Antibody substitutions against an IS110 family transposase

A lysine stands beside a run of hydrophobic side chains on a helix of the target, a bacterial IS110 family transposase. The binder facing it is an antibody Fv. Nothing here is measured: both the structures and the effects on binding are computed predictions.

Target sequence: MKFYIKQHKYYCSIDLHTRSMYVCILDSKSQVKFHKNIKTSPDALMKAIKPYLDDLVVAHVLPALGSRFL

Starting design: VH: EVKLEESGGGLVQPGGSMKLSCATSGFTSTYYSVDWVRQSPEKGLEWVAEIMVFLGLSATYYAESVKGRFTISRDDSKRRVYLQMNTLRAEDTGIYYCTGNQRGGLGFNYWGQGTLVTVSA VL: DVVMTQTPLSLPVSLGNQASISCRSSQSLVDENGNTYLHWYLQKPGQSPKLLIYKVSNRYSGVPDRFSGSGSGTDFTLKISRVEAEDLGVYFCSQQSLNSSTFGSGTKLEIK

Computed backbone of the complex, before any changes:
């Protein structure tokens, strides 16, 4: 049986390090909407993602550092 | 379905403290927010505080009128959001709603029934 | 601080007629990304507020199409094309910024 995969408006990928994180947000057509290295803090992350929250899914978080936050 | 239910309201003297609780259930997104909004005849609806949650991280925000006196927090194991209110004033009297959102920037689309807080000598 | 001004404060209307409610903000509500977070709520007697319209003109799930929102910048309007008895209550506009929200004073819709 095939899975039906729902497409979302925005896809977020995070490369997380101790003091900074690289956040990339793509739309459903793979166009870059956000692509910056930001401070590793909840406030910085919330500010970065807020414009895209109407249909945002997390595609990838680097496991080595990201799992400590998650 | 998202469900929100407030508790902890009552009568308190000026200068006193009170802790409100919001039981939460049904959030399924990697993002959600819970806000406290209060209502009084004098001021109508007034936003008080917000906790935004994404990937287990949280950020908090406060109205200027309550900064330094109120603290919003969460306890994931109990599925509750709290509003600790200190140094209460008569102006803090009102019905306190917890309200929530799973899609940011799309308004407050889940509301509890409200809990009454009365600050009176 | 963003101030939201609603007019009228009380709006008597006959059933089946159109109602129109104005909301004006003290500053532009367009953010740096081009979004306008202006929302409308209805509070029926004895109930919590409920979301009607988000981001100026988008009807929330289950809201009848007789409700419509419009406007830009600082001036916004909610219209009800054919008022029904279930539409009675107090209507609030609100703005939502990154880290705060502000509500209008409300418009009470009453049947004549």
């Amino acid at each position: 049986m095939k899975f039906y995969i729902k497409q979302h408006k925005y896809y977020c990928s995070i490369d997380l390090h101790t003091r900074s994180m690289y956040v990339c947000i793509l739309d459903s057509k793979s166009q870059v909407k956000f692509h910056k290295n930001i401070k590793t803090s909840p406030d910085a992350l919330m500010k970065a993602i807020k414009p895209y929250l109407d249909d945002l899914v997390v595609a990838h978080v680097l496991p080595a550092l990201g799992s400590r936050f998650l | 379905e998202v469900k929100l239910e407030e508790s902890g309201g009552g009568l308190v003297q000026p200068g006193g403290s009170m802790k409100l609780s919001c039981a939460t259930s049904g959030f399924t997104s990697t993002y959600y927010s819970v806000d406290w909004v209060r209502q009084s005849p004098e001021k109508g609806l007034e936003w008080v505080a917000e906790i935004m949650v994404f990937l287990g991280l949280s950020a908090t925000y406060y109205a200027e009128s309550v900064k330094g006196r109120f603290t919003i927090s969460r306890d994931d194991s109990k599925r509750r959001v709290y509003l600790q209110m200190n140094t209460l004033r008569a102006e803090d009297t009102g019905i306190y709603y917890c309200t929530g959102n799973q899609r940011g920037g799309l308004g407050f689309n889940y509301w509890g029934q409200g809990t009454l807080v009365t600050v009176s000598a | 601080d963003v101030v939201m001004t609603q007019t009228p404060l009380s709006l008597p209307v006959s059933l089946g007629n159109q109602a129109s409610i104005s909301c004006r903000s003290s500053q532009s509500l367009v953010d740096e990304n081009g979004n306008t977070y202006l929302h409308w709520y209805l509070q029926k007697p004895g109930q919590s507020p409920k979301l009607l319209i988000y981001k100026v003109s988008n009807r929330y799930s289950g809201v009848p199409d007789r409700f419509s929102g419009s406007g830009s910048g600082t001036d916004f309007t909610l219209k009800i094309s054919r008022v029904e008895a279930e539409d009675l209550g107090v209507y609030f506009c609100s703005q939502q910024s990154l880290n705060s929200s502000t509500f209008g004073s409300g418009t009470k819709l009453e049947i004549k």

Binder residues are marked HC (heavy chain) or LC (light chain) and numbered sequentially along each chain; unmarked residues belong to the target. Each trial is made on and compared with the reference, the best design so far, beginning with the starting design.

1. Should HC M52W/F54Y be considered a gain-of-binding variant? No, predicted binding falls sharply. In the reference's CDR-H2, HC M52 rests on M46, and HC F54 sits among L45, M46, I49, L56 and V58. The variant cannot be placed reliably on the target. Extra bulk or a hydroxyl may suit this greasy patch poorly, but neither substitution is tested alone.

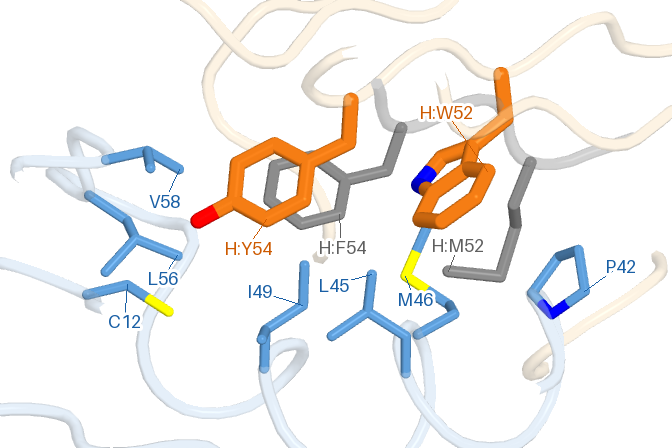
HC M52W/F54Y near L45, M46, I49 and V58, with old side chains grey, new ones orange and target residues blue. These views use one predicted model apiece and draw its polar contacts as dashes; the text follows the consensus of the predictions, so the two can differ.

2. Does HC L106R with LC L98M favour binding or disfavour it? The prediction favours it, and this becomes the reference. In CDR-H3, HC L106 only grazes D54, whereas arginine forms a salt bridge with it. In CDR-L3, LC M98 keeps the leucine's contacts with K47 and K50 and adds a backbone hydrogen bond to K50. Meanwhile HC R103 trades its hydrogen bond to the D54 backbone for a salt bridge with D55, though it also nears the positive K6. Pairing with the aspartates plausibly helps.

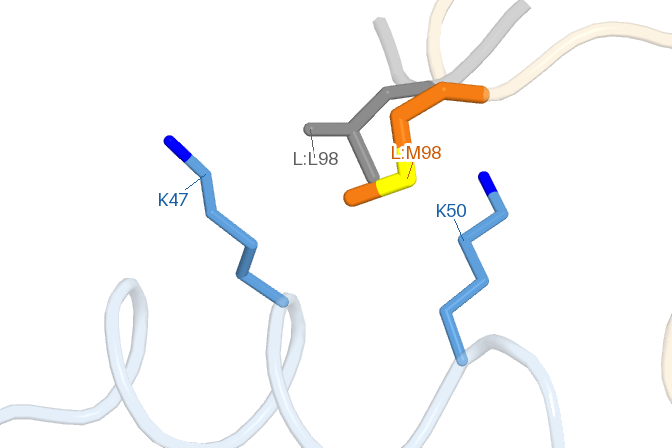
LC L98M beside K47 and K50.

3. HC L57W with LC M98D: keep or toss? Keep; predicted binding improves, giving a new reference. HC L57 in CDR-H2 touches P42 and F69, while tryptophan spreads across M21, T40, S41, P42 and L45. LC D98 gives up steady contact with K47 and K50, but LC N99 now hydrogen-bonds to K50. The broad indole ring is a likely contributor, though the light-chain change may share the credit.

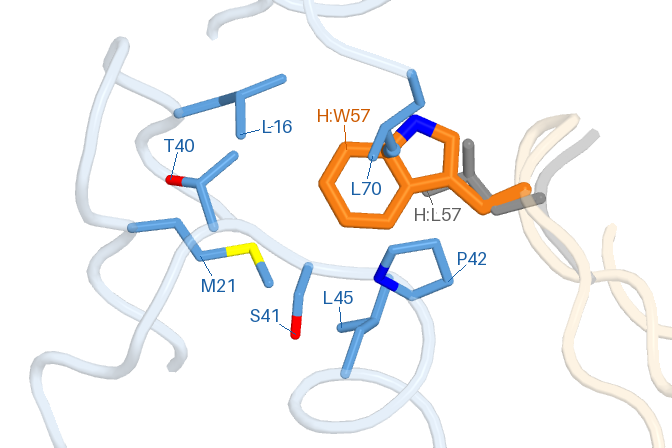
HC L57W with M21, T40, S41, P42 and L45.

4. Is HC R103Q with LC N99D a gain-of-binding variant? No, it is predicted to lose binding. HC R103 lies against D54 and pairs with D55; neutral glutamine offers only a hydrogen bond to the D54 backbone. LC D99 loses the asparagine's bond to K50 and finds no steady partner despite its negative charge. Either loss could matter.

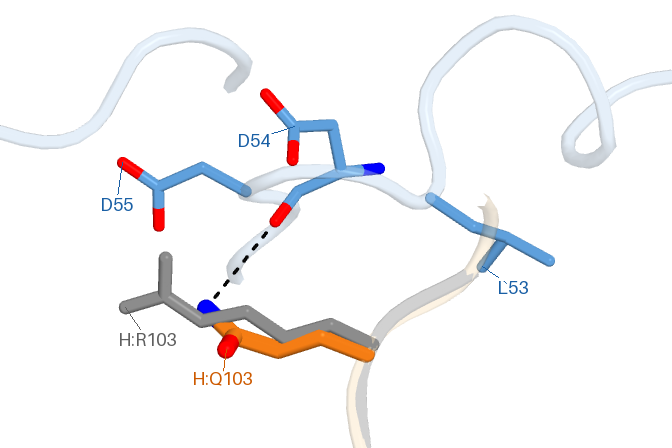
HC R103Q beside L53, D54 and D55.

5. Does HC F54W/G104L favour binding or disfavour it? It strongly disfavours it in the model. HC F54 occupies the hydrophobic patch, and HC G104 in CDR-H3 bonds backbone to backbone with L53. No dependable arrangement emerges for the variant. Both side chains grow, so crowding is a reasonable guess.

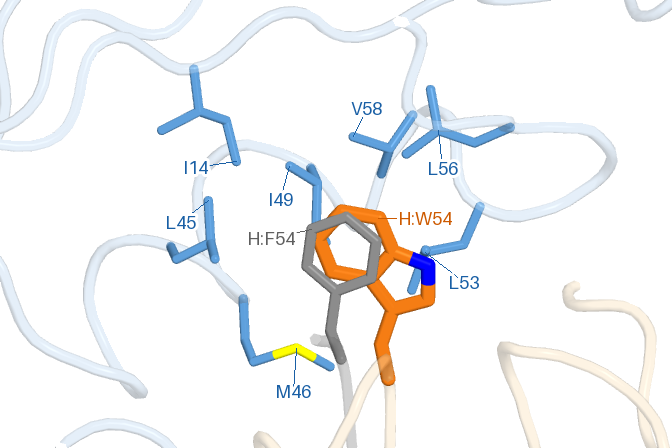
HC F54W among L45, M46, I49, L56 and V58.

6. HC T30I/R103Q: keep or toss? Toss; computed binding is far worse. In CDR-H1, HC T30 hardly reaches V58, and isoleucine settles against both V57 and V58. HC Q103, however, loses the D55 salt bridge and merely brushes L53 and D54. Its presence in trial 4 as well casts suspicion on the glutamine, but does not explain the larger drop here.

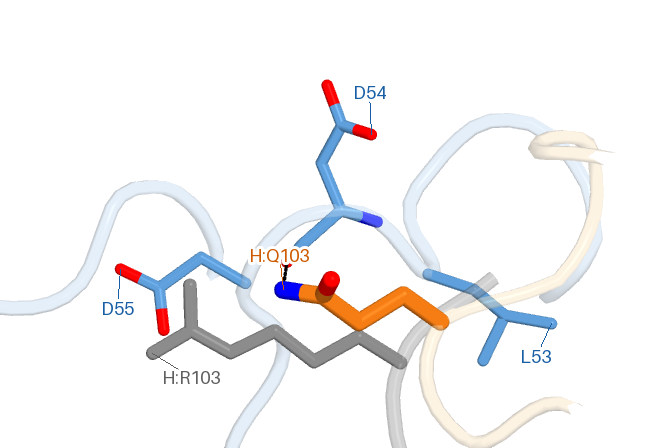
HC R103Q with L53, D54 and D55.

7. Should HC T30Y/W57L count as a gain of binding? No, predicted binding declines. HC Y30 reaches V58 and L70, improving on the threonine's glancing touch, while HC L57 shrinks the tryptophan's wide footprint to P42 and F69. The surface lost probably outweighs the surface gained.

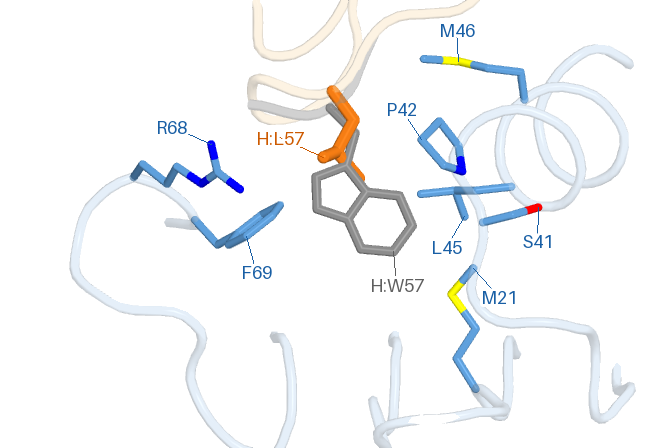
HC W57L near M21, P42, L45 and F69.

8. Does HC Y31I/G104Y favour binding or disfavour it? The prediction is heavily against it. HC Y31 in CDR-H1 leans on L53, and isoleucine touches both L53 and V58. HC Y104 also meets L53, but without the glycine's backbone hydrogen bond. HC F54 shifts from I49, L56 and V58 towards P42, a disturbance that a new salt bridge from LC K55 to D54 apparently cannot offset.

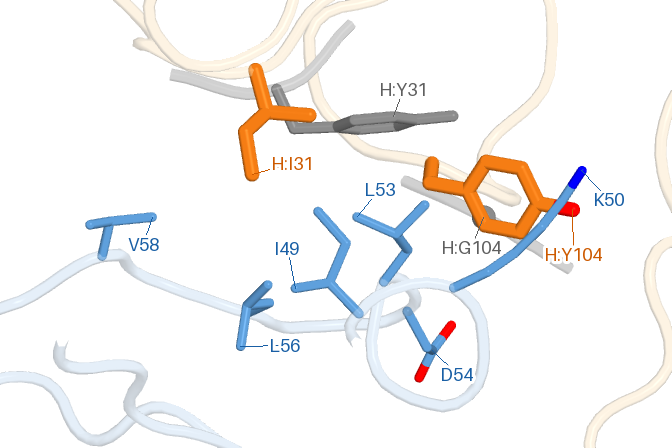
HC Y31I/G104Y around I49, L53, D54 and V58.

9. HC S58T/R106H: keep or toss? Toss; modelled binding worsens. HC position 58 in CDR-H2 only skims P42 and M46 with either side chain. HC H106 still touches D54, but a hydrogen bond replaces the salt bridge. HC W57 also loses M21, while HC R103 regains its bond to the D54 backbone. Histidine, being mostly uncharged, is probably a poorer partner for aspartate than arginine is.

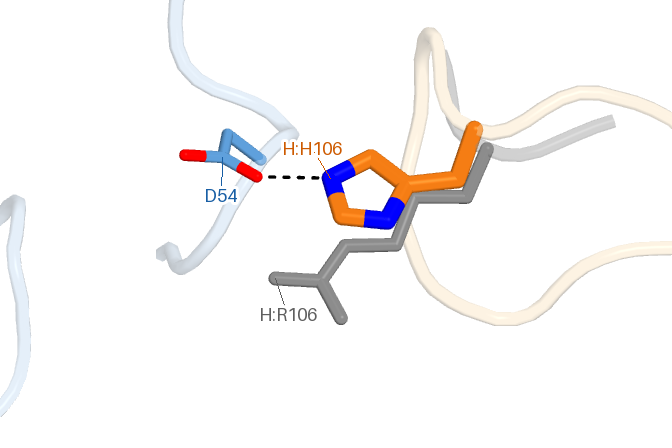
HC R106H beside D54.

10. Is HC Y31F/L55R a gain-of-binding variant? No, a large loss is predicted. In the reference, HC Y31 contacts L53, and HC L55 in CDR-H2 contacts V58. The variant's position is too uncertain to assign contacts. A charge beside valine could be costly, as could removing the tyrosine hydroxyl.

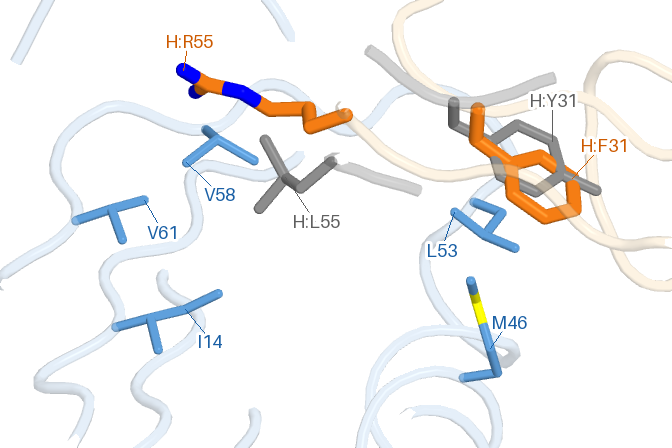
HC Y31F/L55R near L53, V58 and V61.

11. Does HC M52L/W57L favour binding or disfavour it? It disfavours it by a wide computed margin. HC M52 spans M46 and K50 in the reference, but leucine retains only K50. HC L57 touches just F69, leaving the surface around P42 that tryptophan covers. Both replacements are hydrophobic, which suggests that reach and shape matter too.

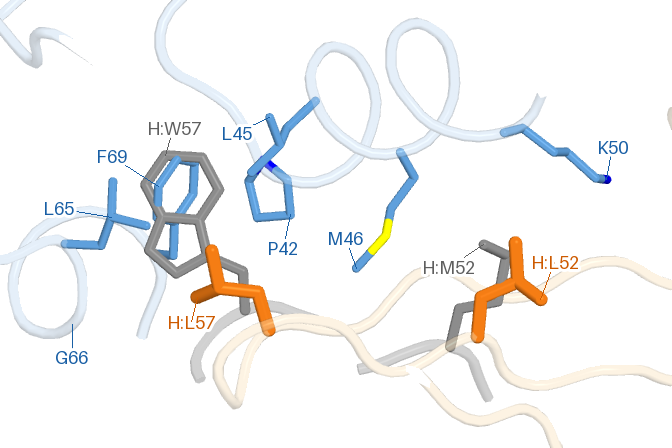
HC M52L/W57L with P42, M46, K50 and F69.

12. HC M52H/R103W: keep or toss? Toss; expected binding drops steeply. HC H52 keeps M46 but loses K50, and HC W103 forfeits the D55 salt bridge while scarcely meeting L53 and D54. The hydrogen bonds from HC G104 and LC N99 also vanish. HC A59 gains P42 and LC D98 pairs with K50, seemingly too little to replace that polar network.

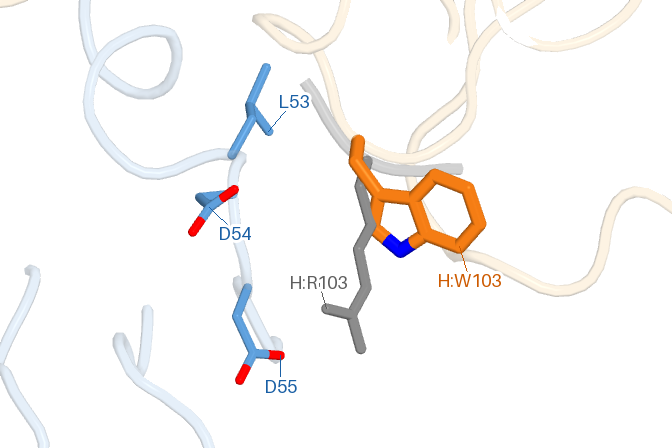
HC R103W beside L53, D54 and D55.

13. Should HC Y31S/F54Y be considered a gain of binding? No, predicted binding is much weaker, and the modelled complex is unreliable. Serine removes the ring that rests on L53, and tyrosine brings a hydroxyl to the patch around I49. As in trial 1, burying that polar group may be costly, though it again comes with another substitution.

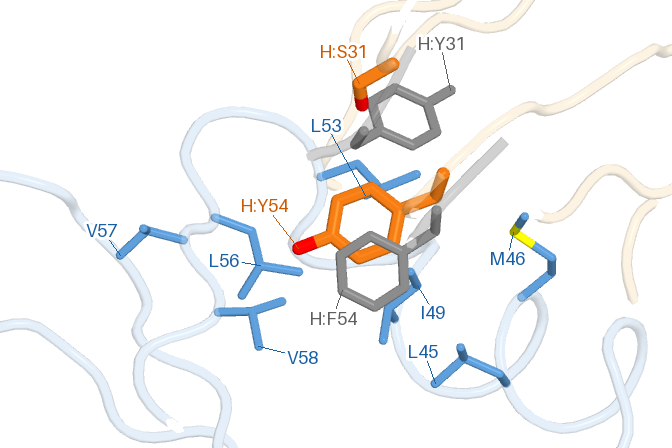
HC Y31S/F54Y near L45, I49, L53 and V58.

14. Does HC Y31R/L55F favour binding or disfavour it? The model strongly disfavours it. The original residues lie against L53 and V58 respectively, and their replacements yield no trustworthy placement. Charge next to L53 or a rigid ring next to V58 might be responsible.

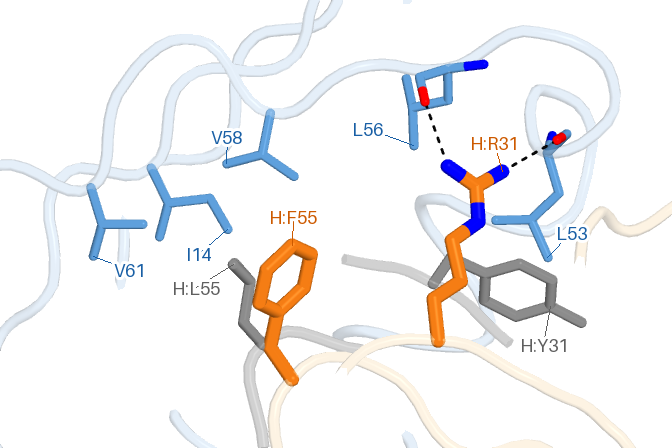
HC Y31R/L55F with L53, L56 and V58.

15. HC Y31F/S58G: keep or toss? Toss; predicted binding worsens greatly. HC Y31 rests on L53, HC S58 is marginal to P42 and M46, and the variant has no reliable fit. These contacts do not explain so large an effect. The tyrosine hydroxyl may matter, or glycine may loosen CDR-H2.

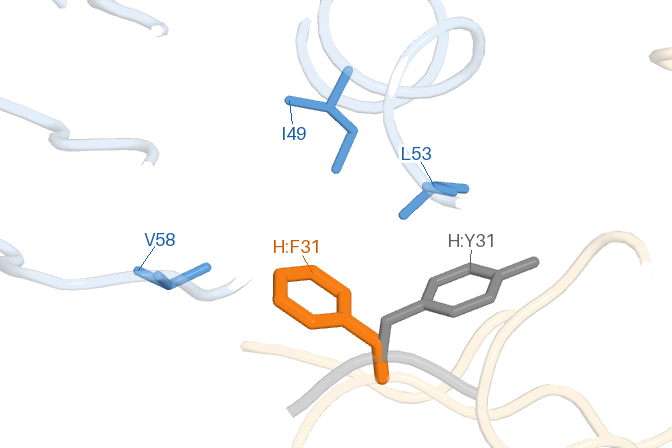
HC Y31F near I49, L53 and V58.

16. Is HC W57L with LC N99D a gain-of-binding variant? No, it loses binding in the prediction. HC L57 touches P42, L65 and F69 but gives up M21, T40, S41 and L45. LC D99 again lacks the bond to K50. Both changes echo earlier losses, and their shares cannot be separated.

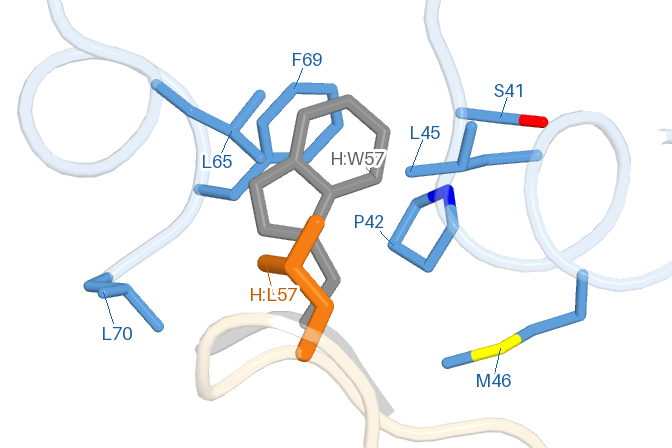
HC W57L beside P42, L45, L65 and F69.

17. Does HC T30Q/F54L favour binding or disfavour it? The prediction favours it, and it becomes the reference. Where threonine only grazes V58, HC Q30 lies against V57 and V58 and hydrogen-bonds to the V58 backbone. HC L54 lets go of L56 but keeps L45, M46, I49 and V58. The amide plausibly adds an anchor while leucine preserves the nonpolar fit; either could drive the gain.

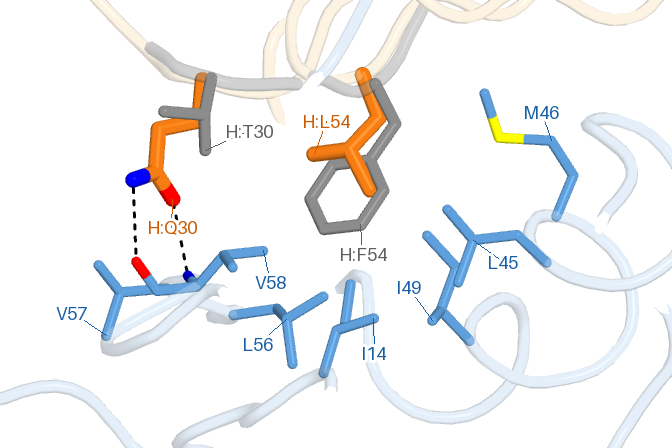
HC T30Q/F54L among L45, M46, I49, V57 and V58.

The best design overall is that of trial 17, carrying HC T30Q/F54L/L57W/L106R and LC L98D. Its predicted binding is far better than that of the starting design, with moderate confidence in the modelled interface.

Final design: VH: EVKLEESGGGLVQPGGSMKLSCATSGFTSQYYSVDWVRQSPEKGLEWVAEIMVLLGWSATYYAESVKGRFTISRDDSKRRVYLQMNTLRAEDTGIYYCTGNQRGGRGFNYWGQGTLVTVSA VL: DVVMTQTPLSLPVSLGNQASISCRSSQSLVDENGNTYLHWYLQKPGQSPKLLIYKVSNRYSGVPDRFSGSGSGTDFTLKISRVEAEDLGVYFCSQQSDNSSTFGSGTKLEIK

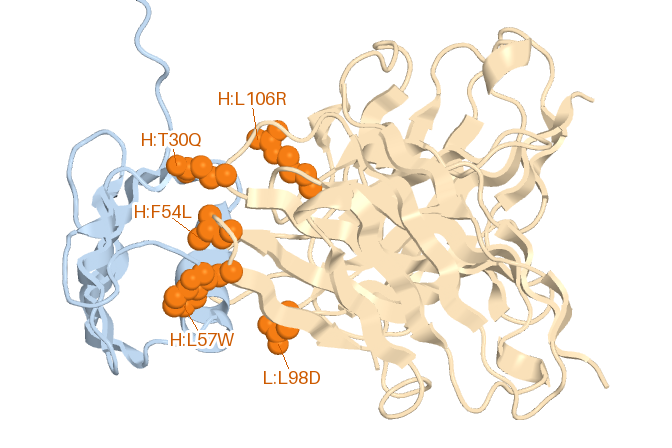
The final complex, with the target pale blue, the binder pale orange and side chains that differ from the start as orange spheres.

What does this target want from a binder? Since the substitutions come in pairs, preferences at single positions are inferences. The predictions favour a hydrophobic CDR-H2: methionine at HC 52 across M46 and K50, leucine or phenylalanine at HC 54 against the patch around I49, leucine at HC 55 on V58, and a broad tryptophan at HC 57 around P42.

Around that core, they favour glutamine at HC 30 for the V58 backbone, tyrosine at HC 31 and glycine at HC 104 for L53, and asparagine at LC 99 for K50. Arginines suit the acidic loop: HC R106 pairs with D54, and HC R103 lies against it, although its D55 salt bridge is absent from the final model.

The predictions argue against tyrosine or tryptophan at HC 54, shrinking HC 57 to leucine, adding bulk at HC 104, replacing HC Y31 or HC M52, and removing either arginine. A new contact elsewhere is no assurance of better predicted binding when these positions are disturbed.